# Redesigning a nanobody against a Panacea domain-containing protein

Our target is a Panacea domain-containing protein from Actinomycetes.

The target sequence, possibly a single domain of the protein: MSAMKLQKLTYFSYGYHLAWDDEPMFPEPFEAWANGPVAPALYADHRRRYILDAGDISGDPDRLAPNQRESIDIVLDKLGSYSAHQLSEASHHEAGPWQMARTRAGAQELERSTEQLRDEEIADYFAALAATGS

The starting nanobody, numbered sequentially along its chain: QVQLQESGGGLVQAGGSLRLSCAASGSTSSIKVTGWYRQAPGKQRELLASILKYGTTIYADSVKDRFTISRDNAKNTVYLQINSLKPEDTAVYYCNSGVLRGPSSEYSYWGQGTQVTVSS

Every structure and every shift in binding here is a computed prediction, unchecked by experiment.

## 1. L52V + G102N

We begin with substitutions in two binder loops. Leu52, in CDR2, rests against the target's Asp124, Ala127 and Ala128, while Gly102, in CDR3, only grazes its Trp20 and Ile74.

The candidate ranks far worse, so the starting design remains the incumbent, our best so far. No reliable bound arrangement emerges, which leaves us without contacts to inspect or a way to divide the blame.

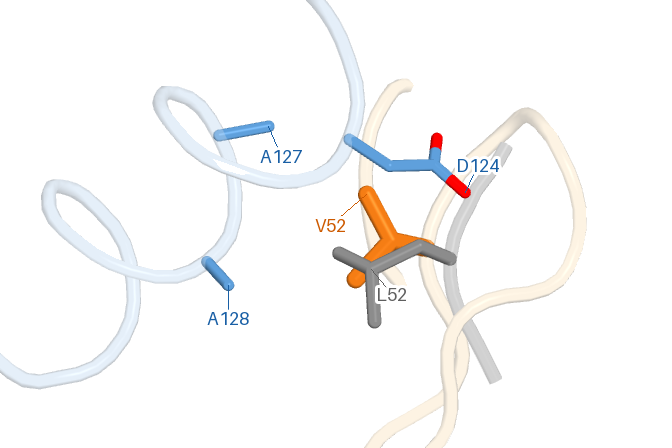
L52V beside target Asp124, Ala127 and Ala128, with the old side chain in gray, the new one in orange and target residues in blue. Here and below, any dashes link polar atoms that lie close in one sampled model; some don't hold up in repeat predictions, and the text doesn't count them.

## 2. G102P

Now take binder Gly102 alone, at the fringe of target Trp20 and Ile74, and make it proline.

The ranking hardly moves, and we keep glycine. Proline does settle against Trp20 and Ile74. Binder Leu100 also reaches target Ala131, and binder Arg101 meets target Trp20 and hydrogen-bonds to Ser71. Notice that extra contacts need not add up to a better design.

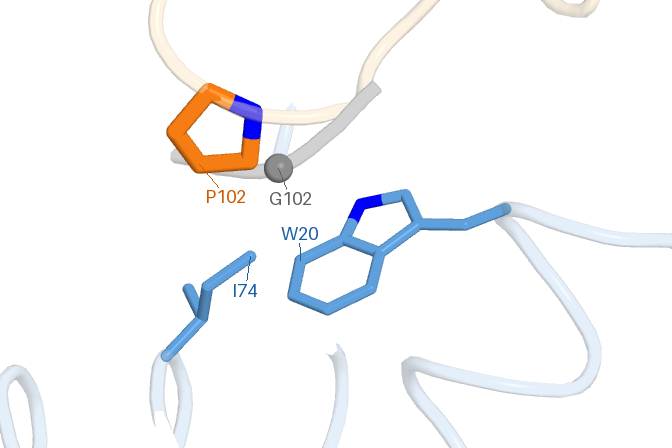
G102P with target Trp20 and Ile74.

## 3. L52F

Back in CDR2, Leu52 lies along a target helix at Asp124, Ala127 and Ala128. This candidate puts phenylalanine there.

It ranks better and becomes the incumbent. Phe52 touches the same residues, so the gain probably lies in the quality of the fit. Alanines leave a helix surface fairly flat, and a broad aromatic ring may cover it more fully than leucine does.

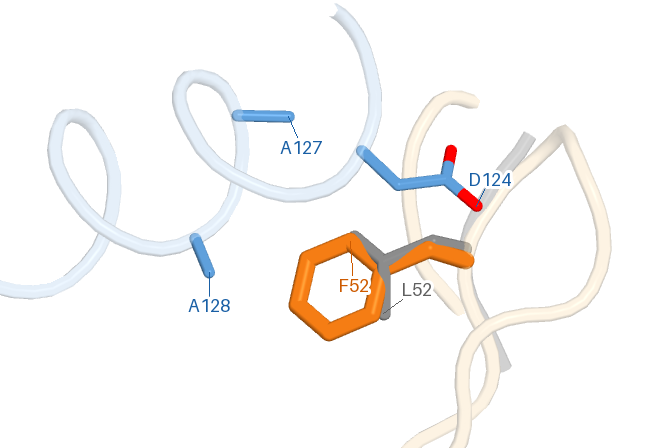
L52F against target Asp124, Ala127 and Ala128.

## 4. S30L

Ser30, in the binder's CDR1, has no persistent contact with the target. What happens if it becomes leucine?

The substitution is predicted to be harmless but no help, and serine stays. Leucine finds no lasting partner either, so its hydrophobic surface presumably goes unused.

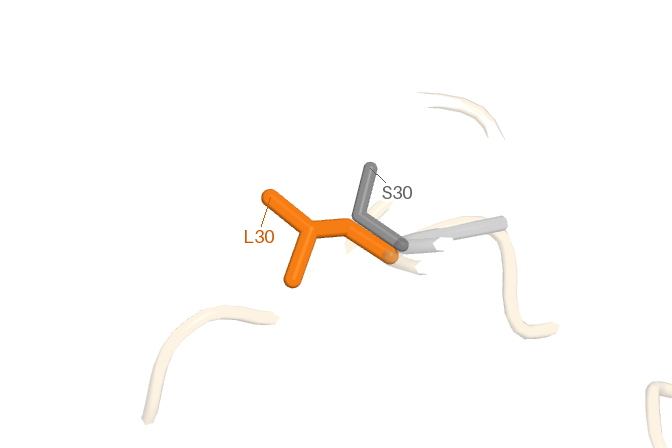
S30L, with no target residue near enough to draw.

## 5. Y54M

Binder Tyr54, in CDR2, leans on target Glu120, Ala123 and Asp124, and its backbone hydrogen-bonds to Asp124. Here it becomes methionine.

This is computed to be strongly unfavorable, and the incumbent stands. The binder can no longer be placed on the target with confidence. We can only infer that a flexible chain is a poor replacement for tyrosine's rigid ring.

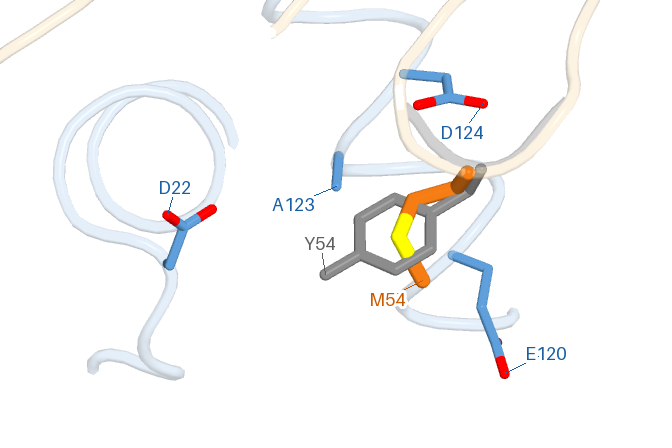
Y54M near target Asp22, Glu120, Ala123 and Asp124.

## 6. Y54W

Suppose the same tyrosine, lying over target Glu120, Ala123 and Asp124, becomes tryptophan.

The candidate ranks worse and is set aside. Trp54 keeps the backbone hydrogen bond and the contacts with Glu120 and Asp124 but loses Ala123, while binder Leu100 picks up target Trp20. Being aromatic seems insufficient here; tyrosine's particular shape, or its hydroxyl, may matter too.

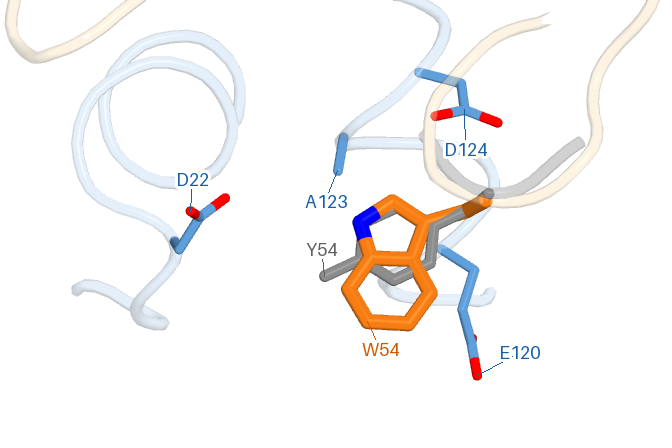
Y54W near target Asp22, Glu120, Ala123 and Asp124.

## 7. K53R

Next door in CDR2, Lys53 forms a salt bridge with Asp22 in a target loop. The substitution is to arginine.

The two designs rank about level, so lysine remains. Arg53 preserves the bridge, adds packing against Asp22 and makes a backbone hydrogen bond to target Asp124. Positive charge is plausibly what counts, and either residue supplies it.

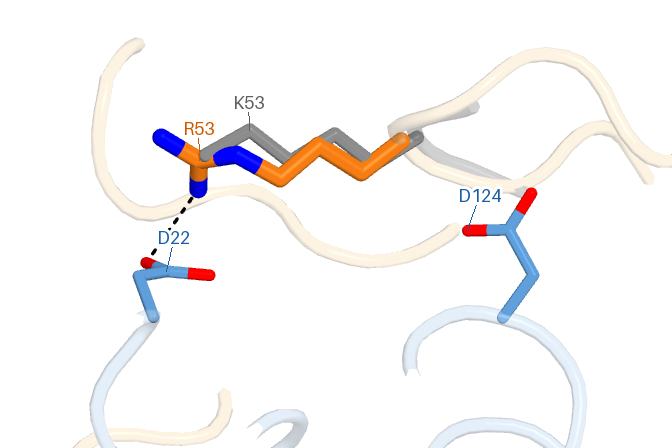
K53R with target Asp22 and Asp124.

## 8. K32Y

Lys32, in CDR1, also pairs with target Asp22, and it hydrogen-bonds to the backbone of target Ala19. This candidate replaces it with tyrosine.

The change is predicted to be harmful, and we keep lysine. Tyr32 lies against target Ala127 and Ala131 instead, and binder Phe52 loses its contact with Ala127. The new packing apparently cannot repay the loss of a salt bridge and a hydrogen bond.

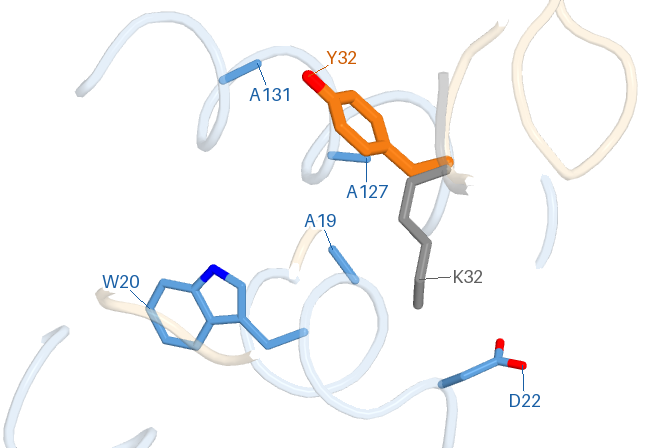
K32Y among target Ala19, Trp20, Asp22, Ala127 and Ala131.

## 9. P103R + E106P

Let's turn to two substitutions in CDR3. Pro103 sits against target Trp20 and Ile74, and Glu106 just brushes target Ser134.

Together they are computed to be favorable, and both join Phe52 in the incumbent. Arg103 keeps proline's partners and extends to target Asn67 and Glu70. It forms salt bridges with Asp21 and Glu70, and hydrogen bonds to Ser71 and the Asn67 backbone. Pro106 meets target Ala131, while target Ala127 exchanges its contact with binder Phe52 for one with Lys32.

A long, positive side chain looks well suited to this patch, where acids border hydrophobic residues. But the substitutions arrive together, so we cannot credit either alone.

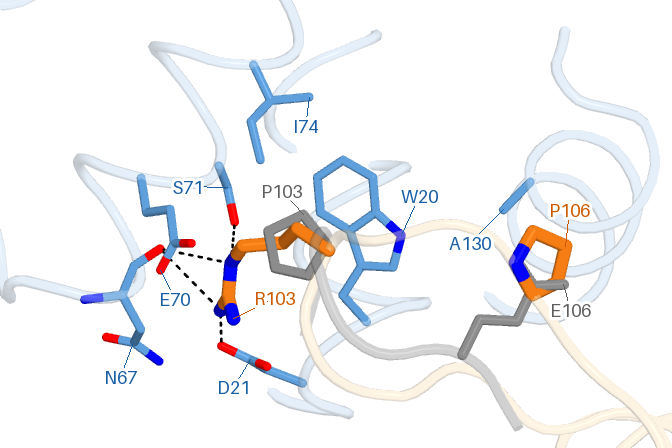
P103R + E106P with target Trp20, Asp21, Asn67, Glu70, Ser71, Ile74 and Ala130.

## 10. F52P

Binder Phe52 now contacts target Asp124 and Ala128. This time it becomes proline.

That ranks worse, so phenylalanine stays. Pro52 retains only Asp124, although binder Thr56 gains a contact with target Met100. Proline probably covers too little of the helix, which fits phenylalanine's earlier advantage over leucine, and it may also distort the backbone.

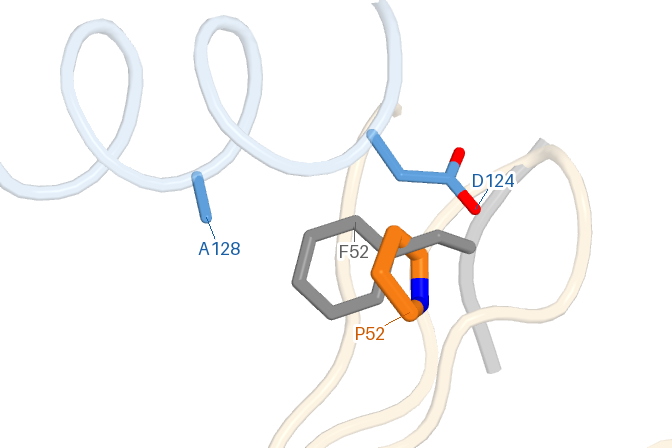
F52P beside target Asp124 and Ala128.

## 11. Y54K + G102Y

In the incumbent, Tyr54 hydrogen-bonds to target Asp22 as well as touching Glu120, Ala123 and Asp124, and Gly102 skims target Trp20. They become lysine and tyrosine, respectively.

The pair is predicted to be very harmful, and neither is kept. There is no trustworthy model of the complex to examine. Earlier results make the loss of Tyr54 a reasonable suspect, but a bulky ring at 102 could contribute.

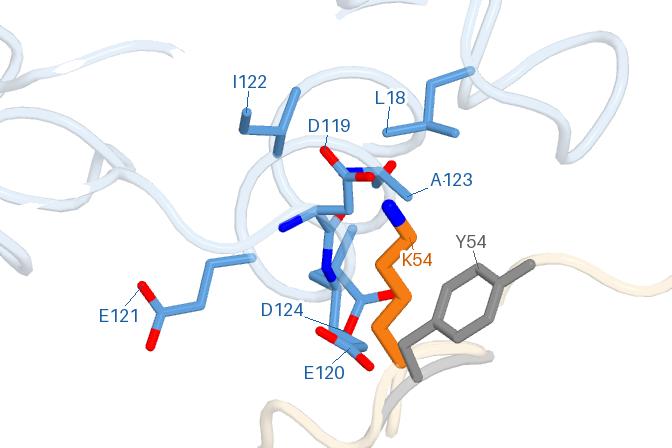
Y54K, with the variant laid onto the earlier design's pose, near target residues including Glu120, Ala123 and Asp124.

## 12. G102K

Here binder Gly102, with its faint contact to target Trp20, changes to lysine on its own.

This candidate ranks better and takes over as incumbent. Lys102 runs alongside target Trp20, Glu70 and Ile74, forms salt bridges with Asp21 and Glu70, and hydrogen-bonds to Ser71 and the Asn67 backbone.

You have seen those partners before. Binder Arg103 now gives up Trp20 and Asp21, so lysine partly takes its place. Elsewhere, binder Lys32 gains a hydrogen bond to the Trp20 backbone and hands target Ala127 back to Phe52. Since proline added packing here without benefit, albeit in an earlier design, lysine's charged tip is the likely difference.

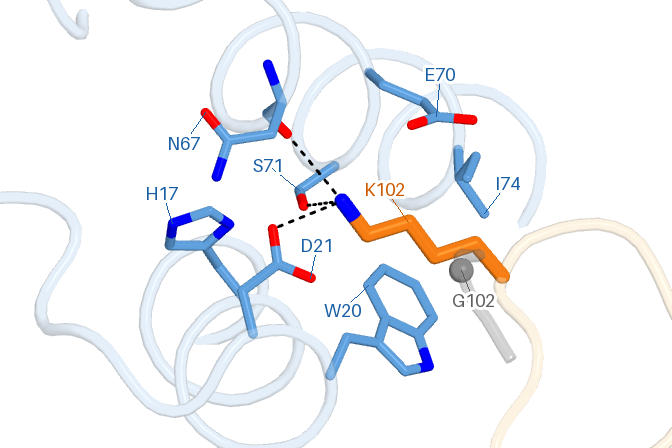
G102K, with the old binder laid onto the new pose, among target residues including Trp20, Asp21, Asn67, Glu70, Ser71 and Ile74.

## 13. V99I

Val99 belongs to CDR3 but makes no sustained contact with the target. Isoleucine lengthens it by one carbon.

The computed effect is neutral, and valine is retained. Ile99 does not engage the target either, which probably explains the indifference.

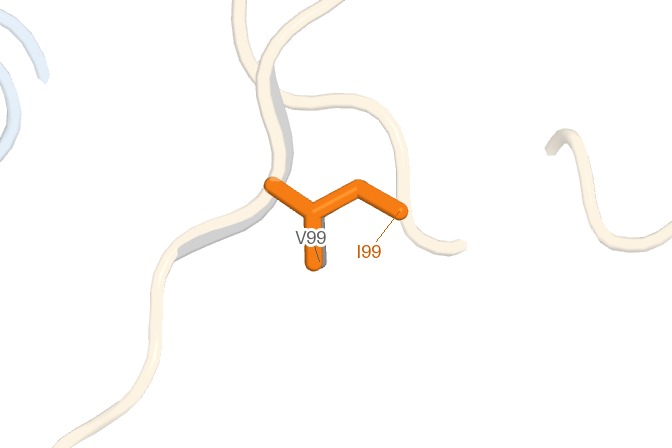
V99I, with no target residue close enough to show.

## 14. Y54G + L100F

This candidate removes the side chain of binder Tyr54, a residue that contacts target Asp22, Glu120, Ala123 and Asp124. It also enlarges CDR3's Leu100, which nestles among target Ala19, Trp20, Ala127, Ala130 and Ala131.

It ranks far worse than the incumbent and is dropped. Gly54 keeps only the backbone hydrogen bond to Asp124, and Phe100 loses Ala19 and Ala131. Both sites give up contacts, so both may share the cost.

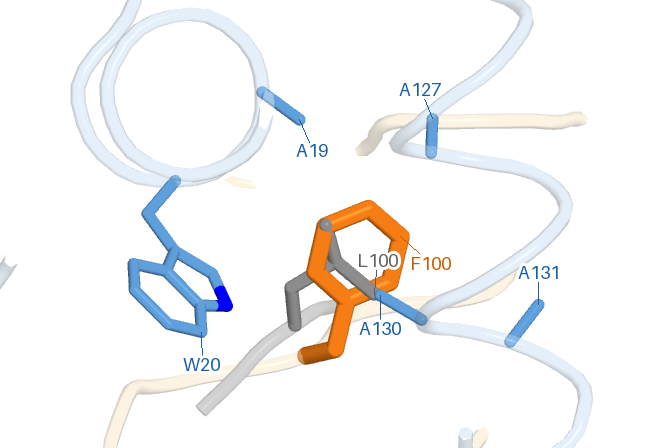
The L100F half of the pair, among target Ala19, Trp20, Ala127, Ala130 and Ala131.

## 15. Y107L

Farther along CDR3, Tyr107 has no stable partner on the target. It becomes leucine.

We see essentially the same ranking, and the incumbent is unchanged. Leu107 has no stable partner either, suggesting that this tyrosine's ring contributes little to the modelled interface.

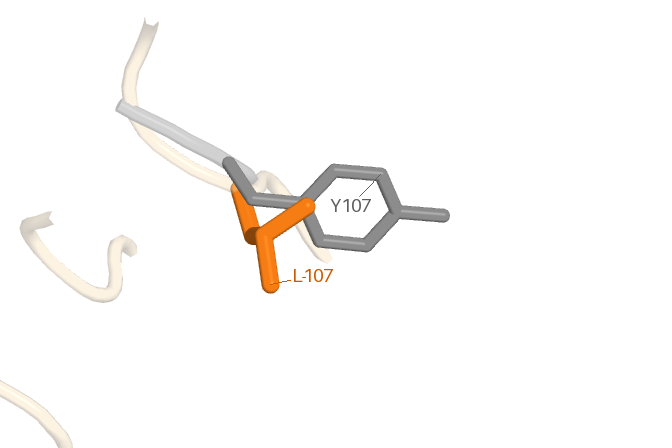
Y107L, with no target residue within drawing distance.

## 16. I58K

Ile58, in CDR2, likewise makes no consistent target contact. Lysine brings a positive charge to that position.

The substitution is predicted to be neither helpful nor harmful, and isoleucine stays. Lys58 makes only glancing contact with target Ala128 and forms no salt bridge. Even near this acidic surface, a positive charge seems to need a partner within reach.

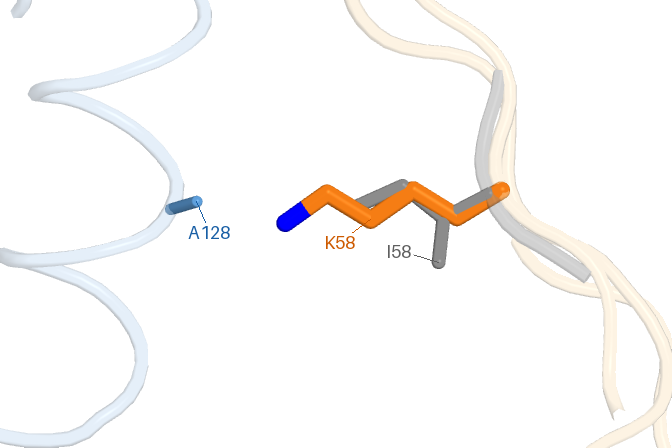
I58K near target Ala128.

## 17. L100F

Now binder Leu100 becomes phenylalanine with Tyr54 left in place. Recall that leucine sits among target Ala19, Trp20, Ala127, Ala130 and Ala131.

The substitution is computed to be unfavorable, so we keep leucine. Phe100 holds the other contacts but loses Ala131, and its ring may fit awkwardly between the helices. The setback is smaller than with Y54G + L100F, implying that removing tyrosine does additional harm in that pair.

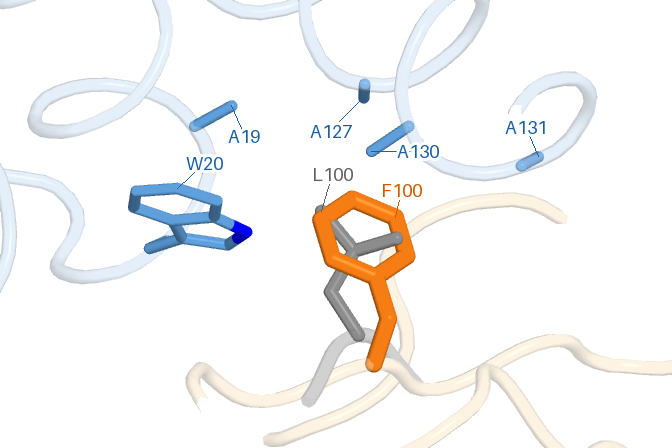
L100F alone, among target Ala19, Trp20, Ala127, Ala130 and Ala131.

## What this target wants from a binder

The best design carries L52F + G102K + P103R + E106P. It ranks far better than the start, and its interface is predicted with confidence.

Here is its sequence: QVQLQESGGGLVQAGGSLRLSCAASGSTSSIKVTGWYRQAPGKQRELLASIFKYGTTIYADSVKDRFTISRDNAKNTVYLQINSLKPEDTAVYYCNSGVLRKRSSPYSYWGQGTQVTVSS

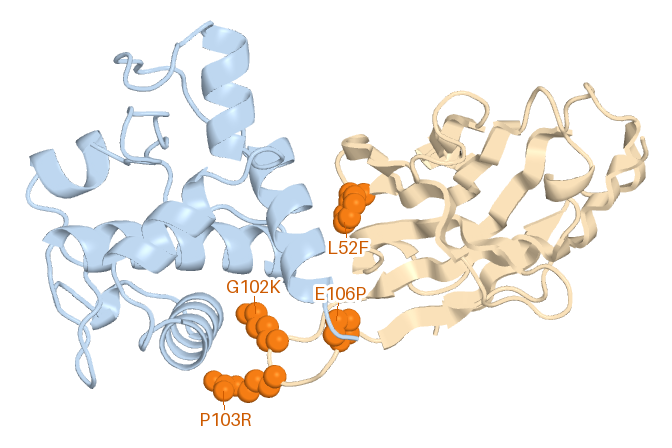
The whole final complex, with the target in pale blue, the binder in pale orange and side chains that differ from the start as orange spheres.

So what should you take away? First, the predictions favor long, positive side chains within reach of the target's acids. Binder Lys32 and Lys53 pair with target Asp22, and arginine serves about equally at 53. Binder Lys102 and Arg103 lie against target Ile74 and pair with Glu70, with Lys102 also reaching Trp20 and Asp21. Remember that Arg103's benefit is never separated from that of Pro106, which touches target Ala131.

Second, they favor closely matched shapes along the target helix from Glu120 to Ala131. On the binder, that means phenylalanine at 52, tyrosine at 54 and leucine at 100, with the backbone of residues 54 to 56 and the Thr56 side chain hydrogen-bonding to target Asp124.

Finally, the substitutions tried at binder positions 30, 58, 99 and 107 make little difference. What the predictions advise against is replacing Tyr54, trading Lys32 for tyrosine, putting proline at 52 or enlarging Leu100 to phenylalanine.